Q: The target is the Rieske (2Fe-2S) region from Rhodospirillum rubrum.
Target sequence: MAAARSVQALCALADLGDPGARGLRVSDGDGLPLRLVVVRRGQGVFGYVNSCPHNHIPLDFRPDDFFDLDHRYIQCATHGALFLIDSGLCVEGPCKGDRLRPIALSVRDGIVFGEIP
Starting antibody Fv, heavy chain (H:) and light chain (L:), each numbered sequentially: VH: DVQLQESGPSLVKPSQTLSLTCSVTGDSITGDFWSWIRKFPGNRLEYMGYVYDEEHKFYNPSLKSRISITRDTSKNQYYLDLNSVTTEDTATYYCANHRYGYWGQGTLVTVSA VL: DIVLTQSPATLSVTPGNSVSLSCRASQSIGYKLHWYQQKSHESPRLLIKYATQRESGIPSRFRGRGRGTRFRLSINSVETEDFGMYFCQQSARMPLTFGGGTKLEIK

The two are predicted to dock like this:
């Protein structure tokens, strides 16, 4: 039996920029800290656990720096792995074929909400 | 409030090891990147490296095998060791965390006989 | 390593006038350039992050622009508290690197 996921307000949509990304720290269903990233591109917002599948450390070295230079991919700062924004699929780097762990998002009244495990 | 404070000797002789401590208060050092940066006379800044944990570190290649950055989570401190120093290593040393935008106040270390 | 070249090395200005400082990168760094101010006997203070974003508490007279290899910091109507050193810093590639600085001084 999975614990009920809590829906938490994460950030204002306007705070993300377009394209834009923001790192967040929340508490999961057990009260443990969980790092997230929220990415906006166009009309889409996408959420992931902020942990590289390769080495399990945060994707951003400097806060909120989650993109490659052209804002086409999510990029891991330590080893340069590239992930598709809309799926989290790693397409380049040491974890090619792996995925970022997704977080379901919704937007209501300009606020991004996440279903936290 | 998070605060970073450098401590260590202000004078080191050539060929010795320069050892500095950064004491962090107001937040745990676990789960983040912690850096050392130095500023030479003449205002040139050099990024020295970071520690994340015992297995994930970065050292500037310009410092190569001379540098070690370590941490002690029980004391909430991280450390710089720079071996085989010369007068060229005279600088103000800063600890920093770019997630918070904080730098320590800096400590001047002079390498002199 | 990515080399950042700042110009001019020294910029003399009368308070009330506006100035522009340049930083040029040896290769594209996208938006990943940051500006710091350092006054005598102080630690560097972040002014602008990611080329254009003012850090909290920084007056609106400080404005950053640029992308790729060419970046500028503008200070509109310089105040006496603005004199000191200004450094650019890139975060696109390790090691992080800094420009050589521009000294802003009273004319």
């Amino acid at each position: 039996m999975a614990a009920a996921r809590s829906v938490q307000a994460l950030c204002a949509l306007a705070d993300l920029g377009d394209p834009g990304a923001r790192g967040l720290r929340v508490s999961d269903g057990d009260g443990l800290p969980l790092r997230l990233v929220v990415v906006r591109r166009g009309q889409g917002v996408f959420g992931y656990v902020n942990s590289c599948p390769h080495n399990h450390i945060p994707l951003d070295f400097r806060p909120d720096d989650f993109f490659d230079l052209d804002h086409r991919y999510i990029q891991c700062a330590t080893h340069g792995a590239l992930f598709l924004i809309d799926s989290g699929l790693c397409v380049e780097g040491p974890c090619k074929g792996d995925r970022l762990r997704p977080i379901a998002l919704s937007v209501r009244d300009g606020i991004v909400f996440g279903e936290i495990p | 409030d998070v605060q970073l404070q450098e401590s260590g000797p202000s004078l080191v002789k050539p060929s010795q090891t320069l050892s500095l401590t950064c004491s962090v208060t107001g937040d745990s050092i676990t789960g983040d990147f912690w850096s050392w940066i130095r500023k030479f006379p003449g205002n040139r800044l050099e990024y020295m490296g970071y520690v994340y944990d015992e297995e994930h570190k970065f050292y500037n290649p310009s410092l190569k095998s001379r540098i070690s950055i370590t941490r002690d989570t029980s004391k909430n401190q991280y450390y710089l060791d720079l071996n085989s120093v010369t007068t060229e290593d005279t600088a103000t040393y800063y600890c920093a965390n770019h997630r918070y935008g904080y730098w320590g106040q800096g400590t001047l270390v002079t390498v002199s006989a | 390593d990515i080399v950042l070249t700042q110009s001019p090395a020294t910029l003399s200005v009368t308070p009330g006038n506006s100035v522009s400082l340049s930083c040029r990168a040896s290769q594209s760094i996208g938006y990943k350039l940051h500006w710091y101010q350092q006054k005598s006997h102080e630690s560097p203070r972040l002014l602008i992050k990611y080329a254009t974003q003012r850090e909290s508490g920084i007056p609106s007279r400080f404005r950053g622009r640029g992308r790729g290899t060419r970046f500028r910091l503008s200070i509109n109507s310089v105040e006496t508290e603005d004199f000191g050193m200004y450094f650019c810093q890139q975060s696109a590639r390790m090691p992080l690197t800094f420009g050589g600085g521009t000294k802003l001084e009273i004319k």
Structures and binding effects alike are computed by a structure prediction model, not measured. First round: is L:p.Ser91Leu deleterious to binding of the target?

A: Yes, strongly deleterious, by the prediction, so the starting design remains the incumbent. L:Ser91, in CDR-L3, sits near target Arg62 and Asp65 without making much contact. The model cannot place Leu91 with confidence. A likely reason is that a bulkier, greasy side chain suits neither the space nor these two charged neighbors.

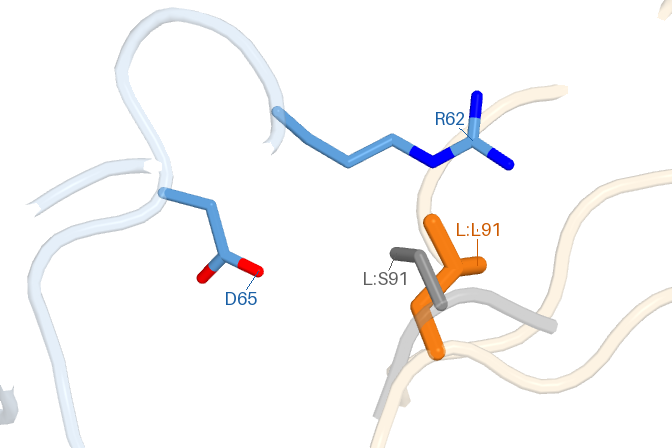
L:p.Ser91Leu, with the old side chain in gray, the new one in orange and target Arg62 and Asp65 in blue. In every panel, a dashed line is a polar contact in that particular model; the description keeps to bonds found in a majority of the models.

Q: Is the binding of the binder to the target lower or higher after H:p.Gly31Leu?

A: Lower, the model predicts, and the replacement is dropped. H:Gly31, in CDR-H1, uses its backbone to hydrogen-bond target Arg35. Leu31 keeps that bond, and nearby H:Phe33 even gains contact with target Pro58. The listed contacts therefore don't explain the loss; the added bulk may be what costs.

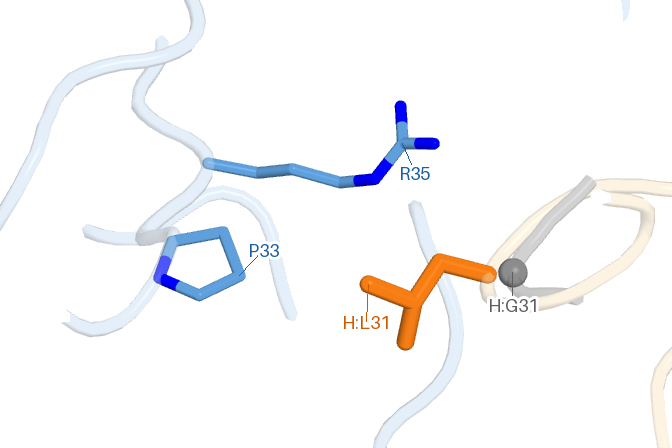
H:p.Gly31Leu beside target Pro33 and Arg35.

Q: Statement: H:p.Asp32Gln together with H:p.Arg99Trp would impair recognition of the target. True?

A: True; recognition is predicted to be badly impaired, and the incumbent stands. H:Asp32, in CDR-H1, lies near target Arg25 and Arg35. H:Arg99, in CDR-H3, rests against target Pro63 but has the like charge of Arg25 close by. Neither new side chain gets a reliable position. Gln gives up a negative charge facing two arginines, which may hurt, but the round cannot divide the blame between the two replacements.

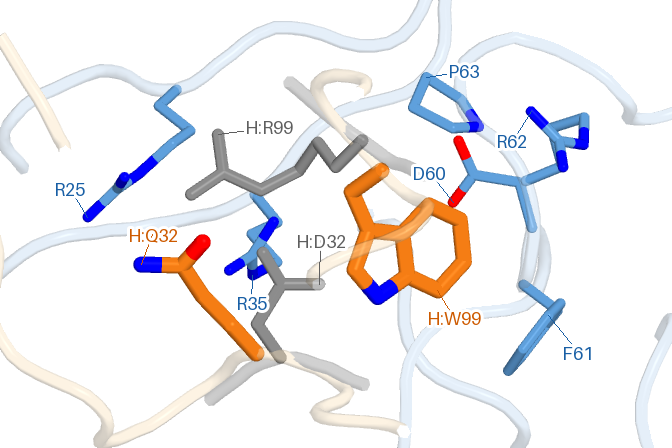
H:p.Arg99Trp and H:p.Asp32Gln, with target Arg25, Arg35, Asp60, Phe61, Arg62 and Pro63.

Q: Suppose someone swapped in H:p.Tyr52Phe. Would that be an upgrade for binding?

A: No, more of a wash, according to the prediction, so the incumbent keeps its tyrosine. H:Tyr52, in CDR-H2, lies against target Ile57 and Pro58, and Phe52 does the same. The two side chains differ only by a hydroxyl, which seems to add little here; the aromatic ring is common to both.

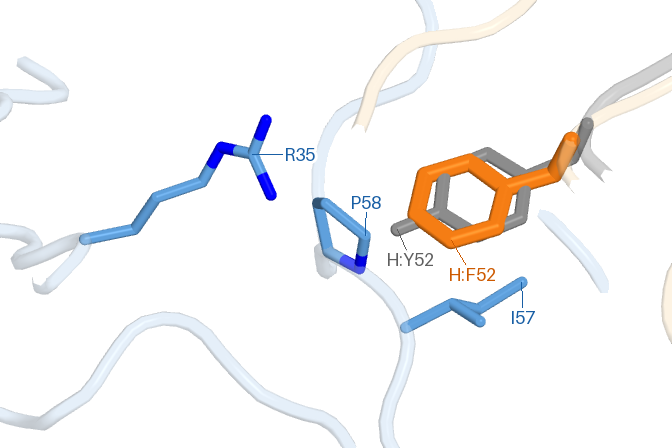
H:p.Tyr52Phe against target Ile57 and Pro58, with Arg35 nearby.

Q: Identify the impact of H:p.Tyr52Phe combined with L:p.Gly30Ser on the binding strength of this binder.

A: Predicted binding strength decreases, and neither replacement is kept. Phe52 again covers target Ile57 and Pro58. L:Gly30, in CDR-L1, only grazes target Leu69, whereas Ser30 touches it properly and hydrogen-bonds its backbone. Since Phe52 alone was neutral, suspicion falls on Ser30, despite its added contacts. Those contacts don't show why.

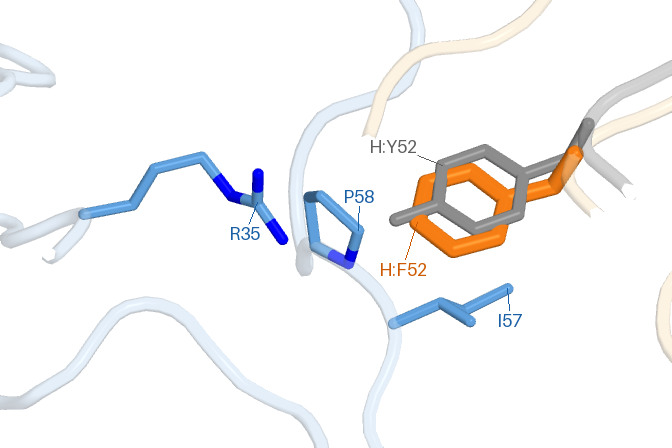
H:p.Tyr52Phe in the pair with L:p.Gly30Ser, shown with target Arg35, Ile57 and Pro58.

Q: Can you tell me, please, whether binding to the target gets worse or better with H:p.Tyr52Gln plus L:p.Gly30Tyr?

A: Much worse, most likely, on the model's estimate; the incumbent is unchanged. Neither Gln52 nor Tyr30 can be placed with confidence. Gln lacks the aromatic ring that Tyr52 lays on target Ile57 and Pro58, a plausible cost on a greasy surface. Tyr30 puts a large side chain where glycine had none, so either replacement could be responsible.

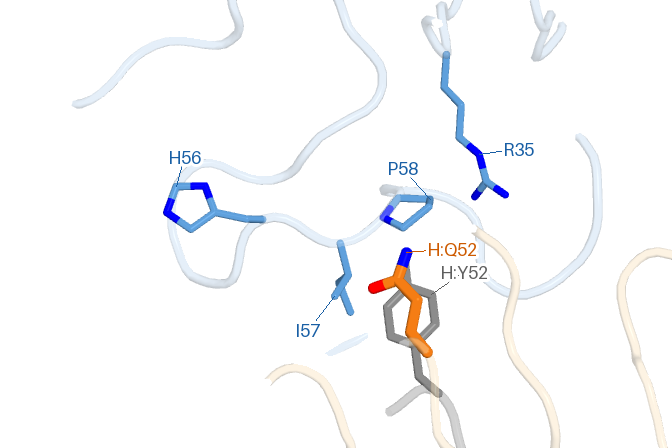
H:p.Tyr52Gln near target Arg35, His56, Ile57 and Pro58.

Q: Is the pair H:p.Gly31Ile and L:p.Met94Gln deleterious to binding of the target?

A: Yes, strongly so in the prediction, and both are discarded. H:Gly31 starts with its backbone bond to target Arg35, and L:Met94, in CDR-L3, lies against target Phe61. The model is unsure where either new side chain goes. Polar Gln is a poor match for Phe61's ring, which may contribute, but the two effects can't be separated.

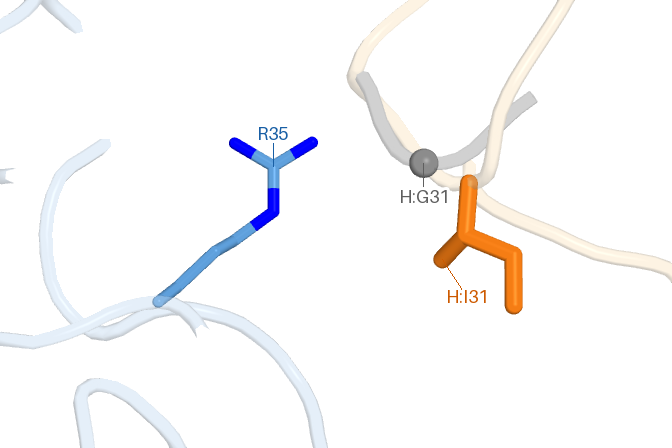
H:p.Gly31Ile beside target Arg35.

Q: Is the binding of the binder to the target lower or higher after H:p.His56Asn?

A: Higher, by prediction, and Asn56 is carried forward in a new incumbent. H:His56, in CDR-H2, touches target Asn55 and Ile57. Asn56 keeps both contacts and adds a hydrogen bond to Asn55, a sensible pairing of two polar amides. H:Phe33 also reaches target Pro58, while H:Arg99 now has the like charge of target Arg35 nearby.

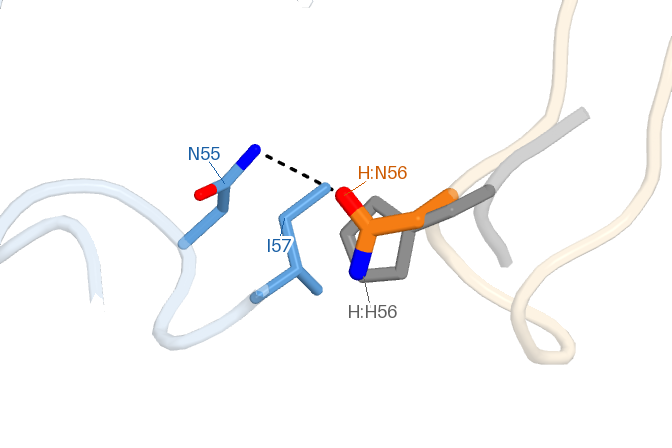
H:p.His56Asn with target Asn55 and Ile57.

Q: Statement: H:p.His98Leu would impair recognition of the target. True?

A: True; recognition is predicted to be impaired, so His98 stays. Both His98, in CDR-H3, and Leu98 lie against target Phe61. Around them, H:Arg99 shifts onto target Asp60 and Phe61, away from Arg25, and L:Tyr50 loses a hydrogen bond to the backbone of target Arg62. That lost bond may matter, but the contacts are mixed and don't settle it.

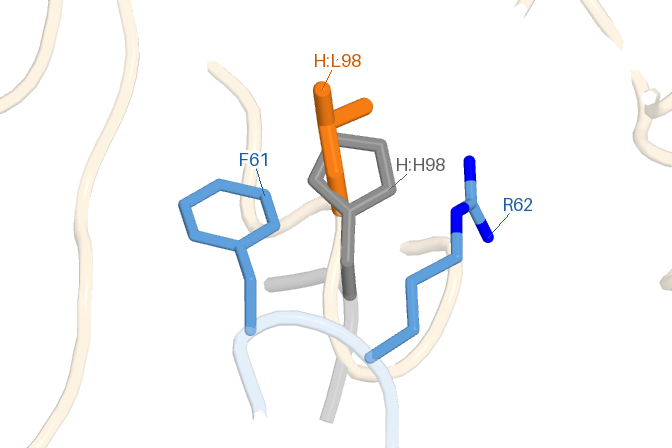
H:p.His98Leu with target Phe61 and Arg62.

Q: Suppose someone swapped in L:p.Gly30Arg. Would that be an upgrade for binding?

A: No, a large downgrade in the model's view, and Gly30 remains. Arg30 gains contact with target Leu69 and a hydrogen bond to its backbone, yet L:Tyr50 again loses its bond to the backbone of target Arg62. One lost bond hardly accounts for so large a drop. Long, charged arginine may simply be ill suited to a spot occupied by glycine.

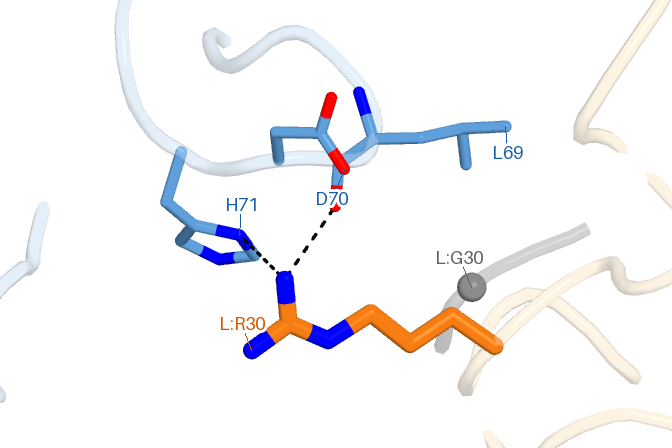
L:p.Gly30Arg near target Leu69, Asp70 and His71.

Q: Identify the impact of H:p.Arg99Tyr with H:p.Gly101Glu on the binding strength of this binder.

A: Predicted binding strength increases, and both replacements join the incumbent. Arg99 has a salt bridge with target Asp60 but sits close to the like charges of Arg25 and Arg35. Tyr99 still hydrogen-bonds Asp60 and covers Arg62 and Pro63. H:Gly101, also in CDR-H3, has no steady target contact; Glu101 forms a salt bridge with Arg62. H:Asp32 now pairs with Arg35, and H:Tyr100 hydrogen-bonds Arg25, though L:Tyr50 loses its contacts with Arg62. Replacing positive charge with negative beside target arginines probably helps, but the two changes aren't tested apart.

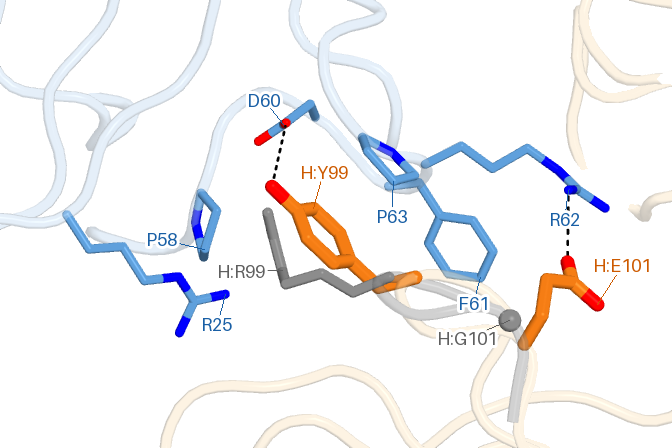
H:p.Arg99Tyr and H:p.Gly101Glu among target Arg25, Pro58, Asp60, Phe61, Arg62 and Pro63.

Q: Can you tell me, please, whether binding to the target gets worse or better with H:p.His98Leu, this time alongside L:p.Met94Phe?

A: Better, most likely, the model says, and both are carried forward. Leu98 keeps its contact with target Phe61 but gives up the one His98 had with Arg62. Phe94 holds Phe61 and adds Thr78. An aromatic ring against Phe61 is a reasonable source of gain. Still, Leu98 was unfavorable alone in an earlier incumbent, so its effect may depend on its surroundings, and Phe94 has no solo test.

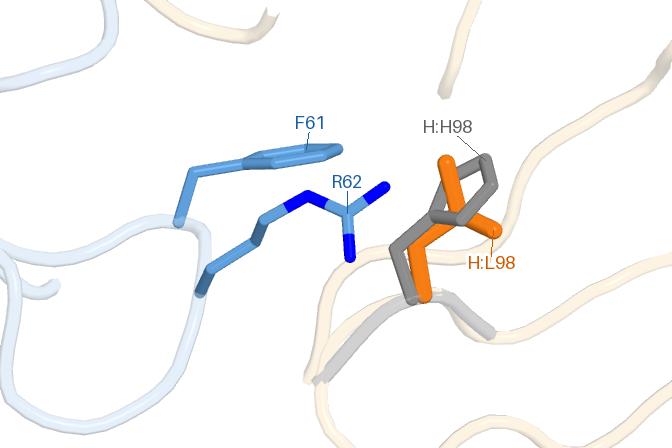
H:p.His98Leu, from the pair with L:p.Met94Phe, with target Phe61 and Arg62.

Q: Are H:p.Tyr99Lys and L:p.Tyr31Glu, taken together, deleterious to binding of the target?

A: Yes, deleterious, on the prediction, and the incumbent holds. Lys99 still touches target Pro63 but loses Asp60 and Arg62, and brings a like charge close to Arg25. In CDR-L1, Glu31 keeps only a hydrogen bond to target His71, giving up the one Tyr31 made to Asp65. H:Asp32 also loses its salt bridge with Arg35. Both new charges seem to face the wrong partners, but their shares are unknown.

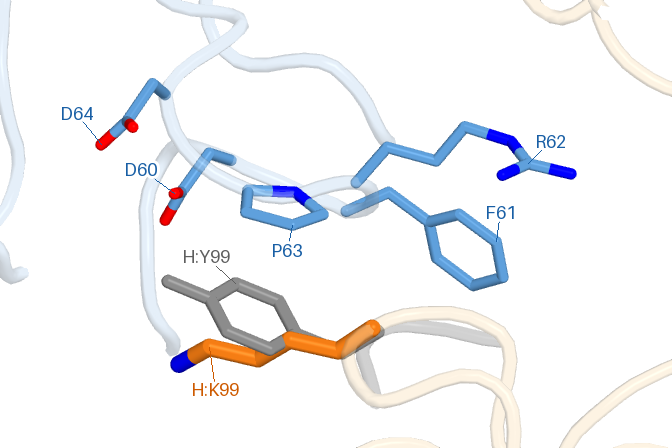
H:p.Tyr99Lys with target Asp60, Phe61, Arg62, Pro63 and Asp64.

Q: Is the binding of the binder to the target lower or higher after H:p.Asp32Asn with L:p.His34Arg?

A: Neither; it is predicted to be essentially the same, and the incumbent is retained. Asn32 loses the salt bridges Asp32 makes with target Arg25 and Arg35. In CDR-L1, Arg34 still touches target Arg62, but with like charges close together. New hydrogen bonds to Arg62, from the H:Leu98 backbone and from L:Ser91, may offset those costs.

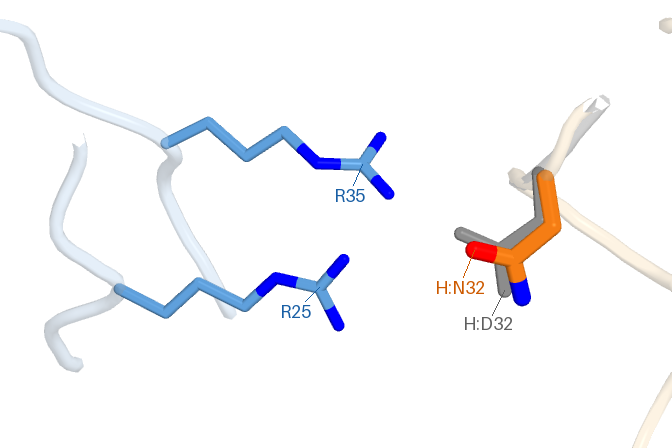
H:p.Asp32Asn facing target Arg25 and Arg35.

Q: Statement: L:p.Phe94Leu and L:p.Leu96Asp would jointly impair recognition of the target. True?

A: True; recognition is expected to be impaired, and neither is adopted. Leu94 keeps target Thr78 but loses Phe61. Asp96, also in CDR-L3, trades its contact with Phe61 for a salt bridge with Arg62. The new charge pairing apparently doesn't repay the lost greasy contact at Phe61, though the pair leaves each share open.

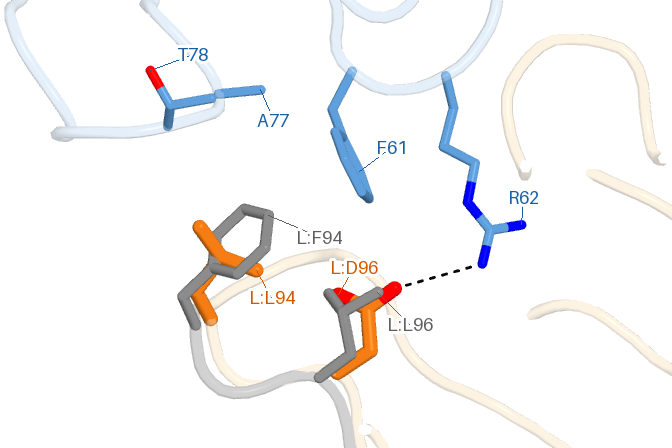
L:p.Phe94Leu and L:p.Leu96Asp with target Phe61, Arg62, Ala77 and Thr78.

Q: Which design stands as the overall best, and what does it carry?

A: The incumbent from the Leu98 and Phe94 round, predicted to bind far better than the start. It carries H:p.His56Asn, H:p.His98Leu, H:p.Arg99Tyr, H:p.Gly101Glu and L:p.Met94Phe.
Final design: VH: DVQLQESGPSLVKPSQTLSLTCSVTGDSITGDFWSWIRKFPGNRLEYMGYVYDEENKFYNPSLKSRISITRDTSKNQYYLDLNSVTTEDTATYYCANLYYEYWGQGTLVTVSA VL: DIVLTQSPATLSVTPGNSVSLSCRASQSIGYKLHWYQQKSHESPRLLIKYATQRESGIPSRFRGRGRGTRFRLSINSVETEDFGMYFCQQSARFPLTFGGGTKLEIK

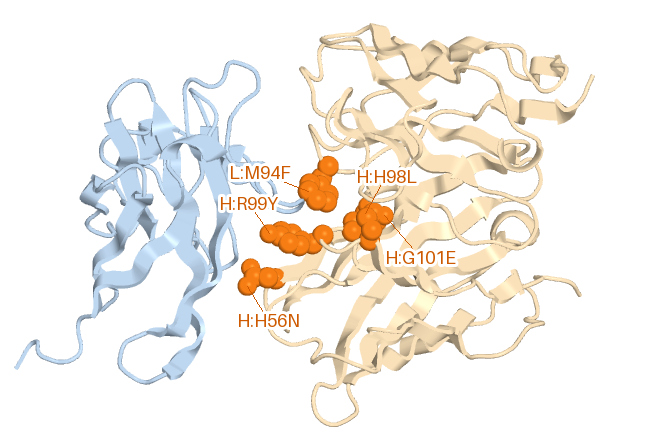
The whole final complex, target in pale blue and binder in pale orange, with the side chains that differ from the start as orange spheres.

Q: So what does this target want from a binder?

A: The predictions favor a greasy, largely aromatic center around target Phe61, Ile57, Pro58 and Thr78. H:Phe33, H:Tyr50, H:Tyr52, L:Phe94 and L:Leu96 supply it. At H:52, Phe does as well as Tyr, while Gln appears only in a failing pair. At L:94, Phe is in the favored design; Gln and Leu appear only in losing pairs.

Around that center, charge should be matched. Target Arg25, Arg35 and Arg62 favor acidic or polar partners such as H:Glu101 and H:Tyr100. H:Asp32 fits too, though the neutral Asn32 round shows it may not be essential. Target Asp65 has L:Lys32 and L:Tyr31. At H:99, Tyr looks better than Arg, Lys or Trp, though every test there came with a partner. At H:56, Asn is the clearest single gain, through target Asn55.

What to avoid is bulk at H:Gly31, L:Gly30 and L:Ser91: every larger side chain tried there came with a predicted loss, and Leu31, Arg30 and Leu91 did so alone. Extra contacts at L:30 did not rescue it, so counting contacts is no substitute for testing the replacement.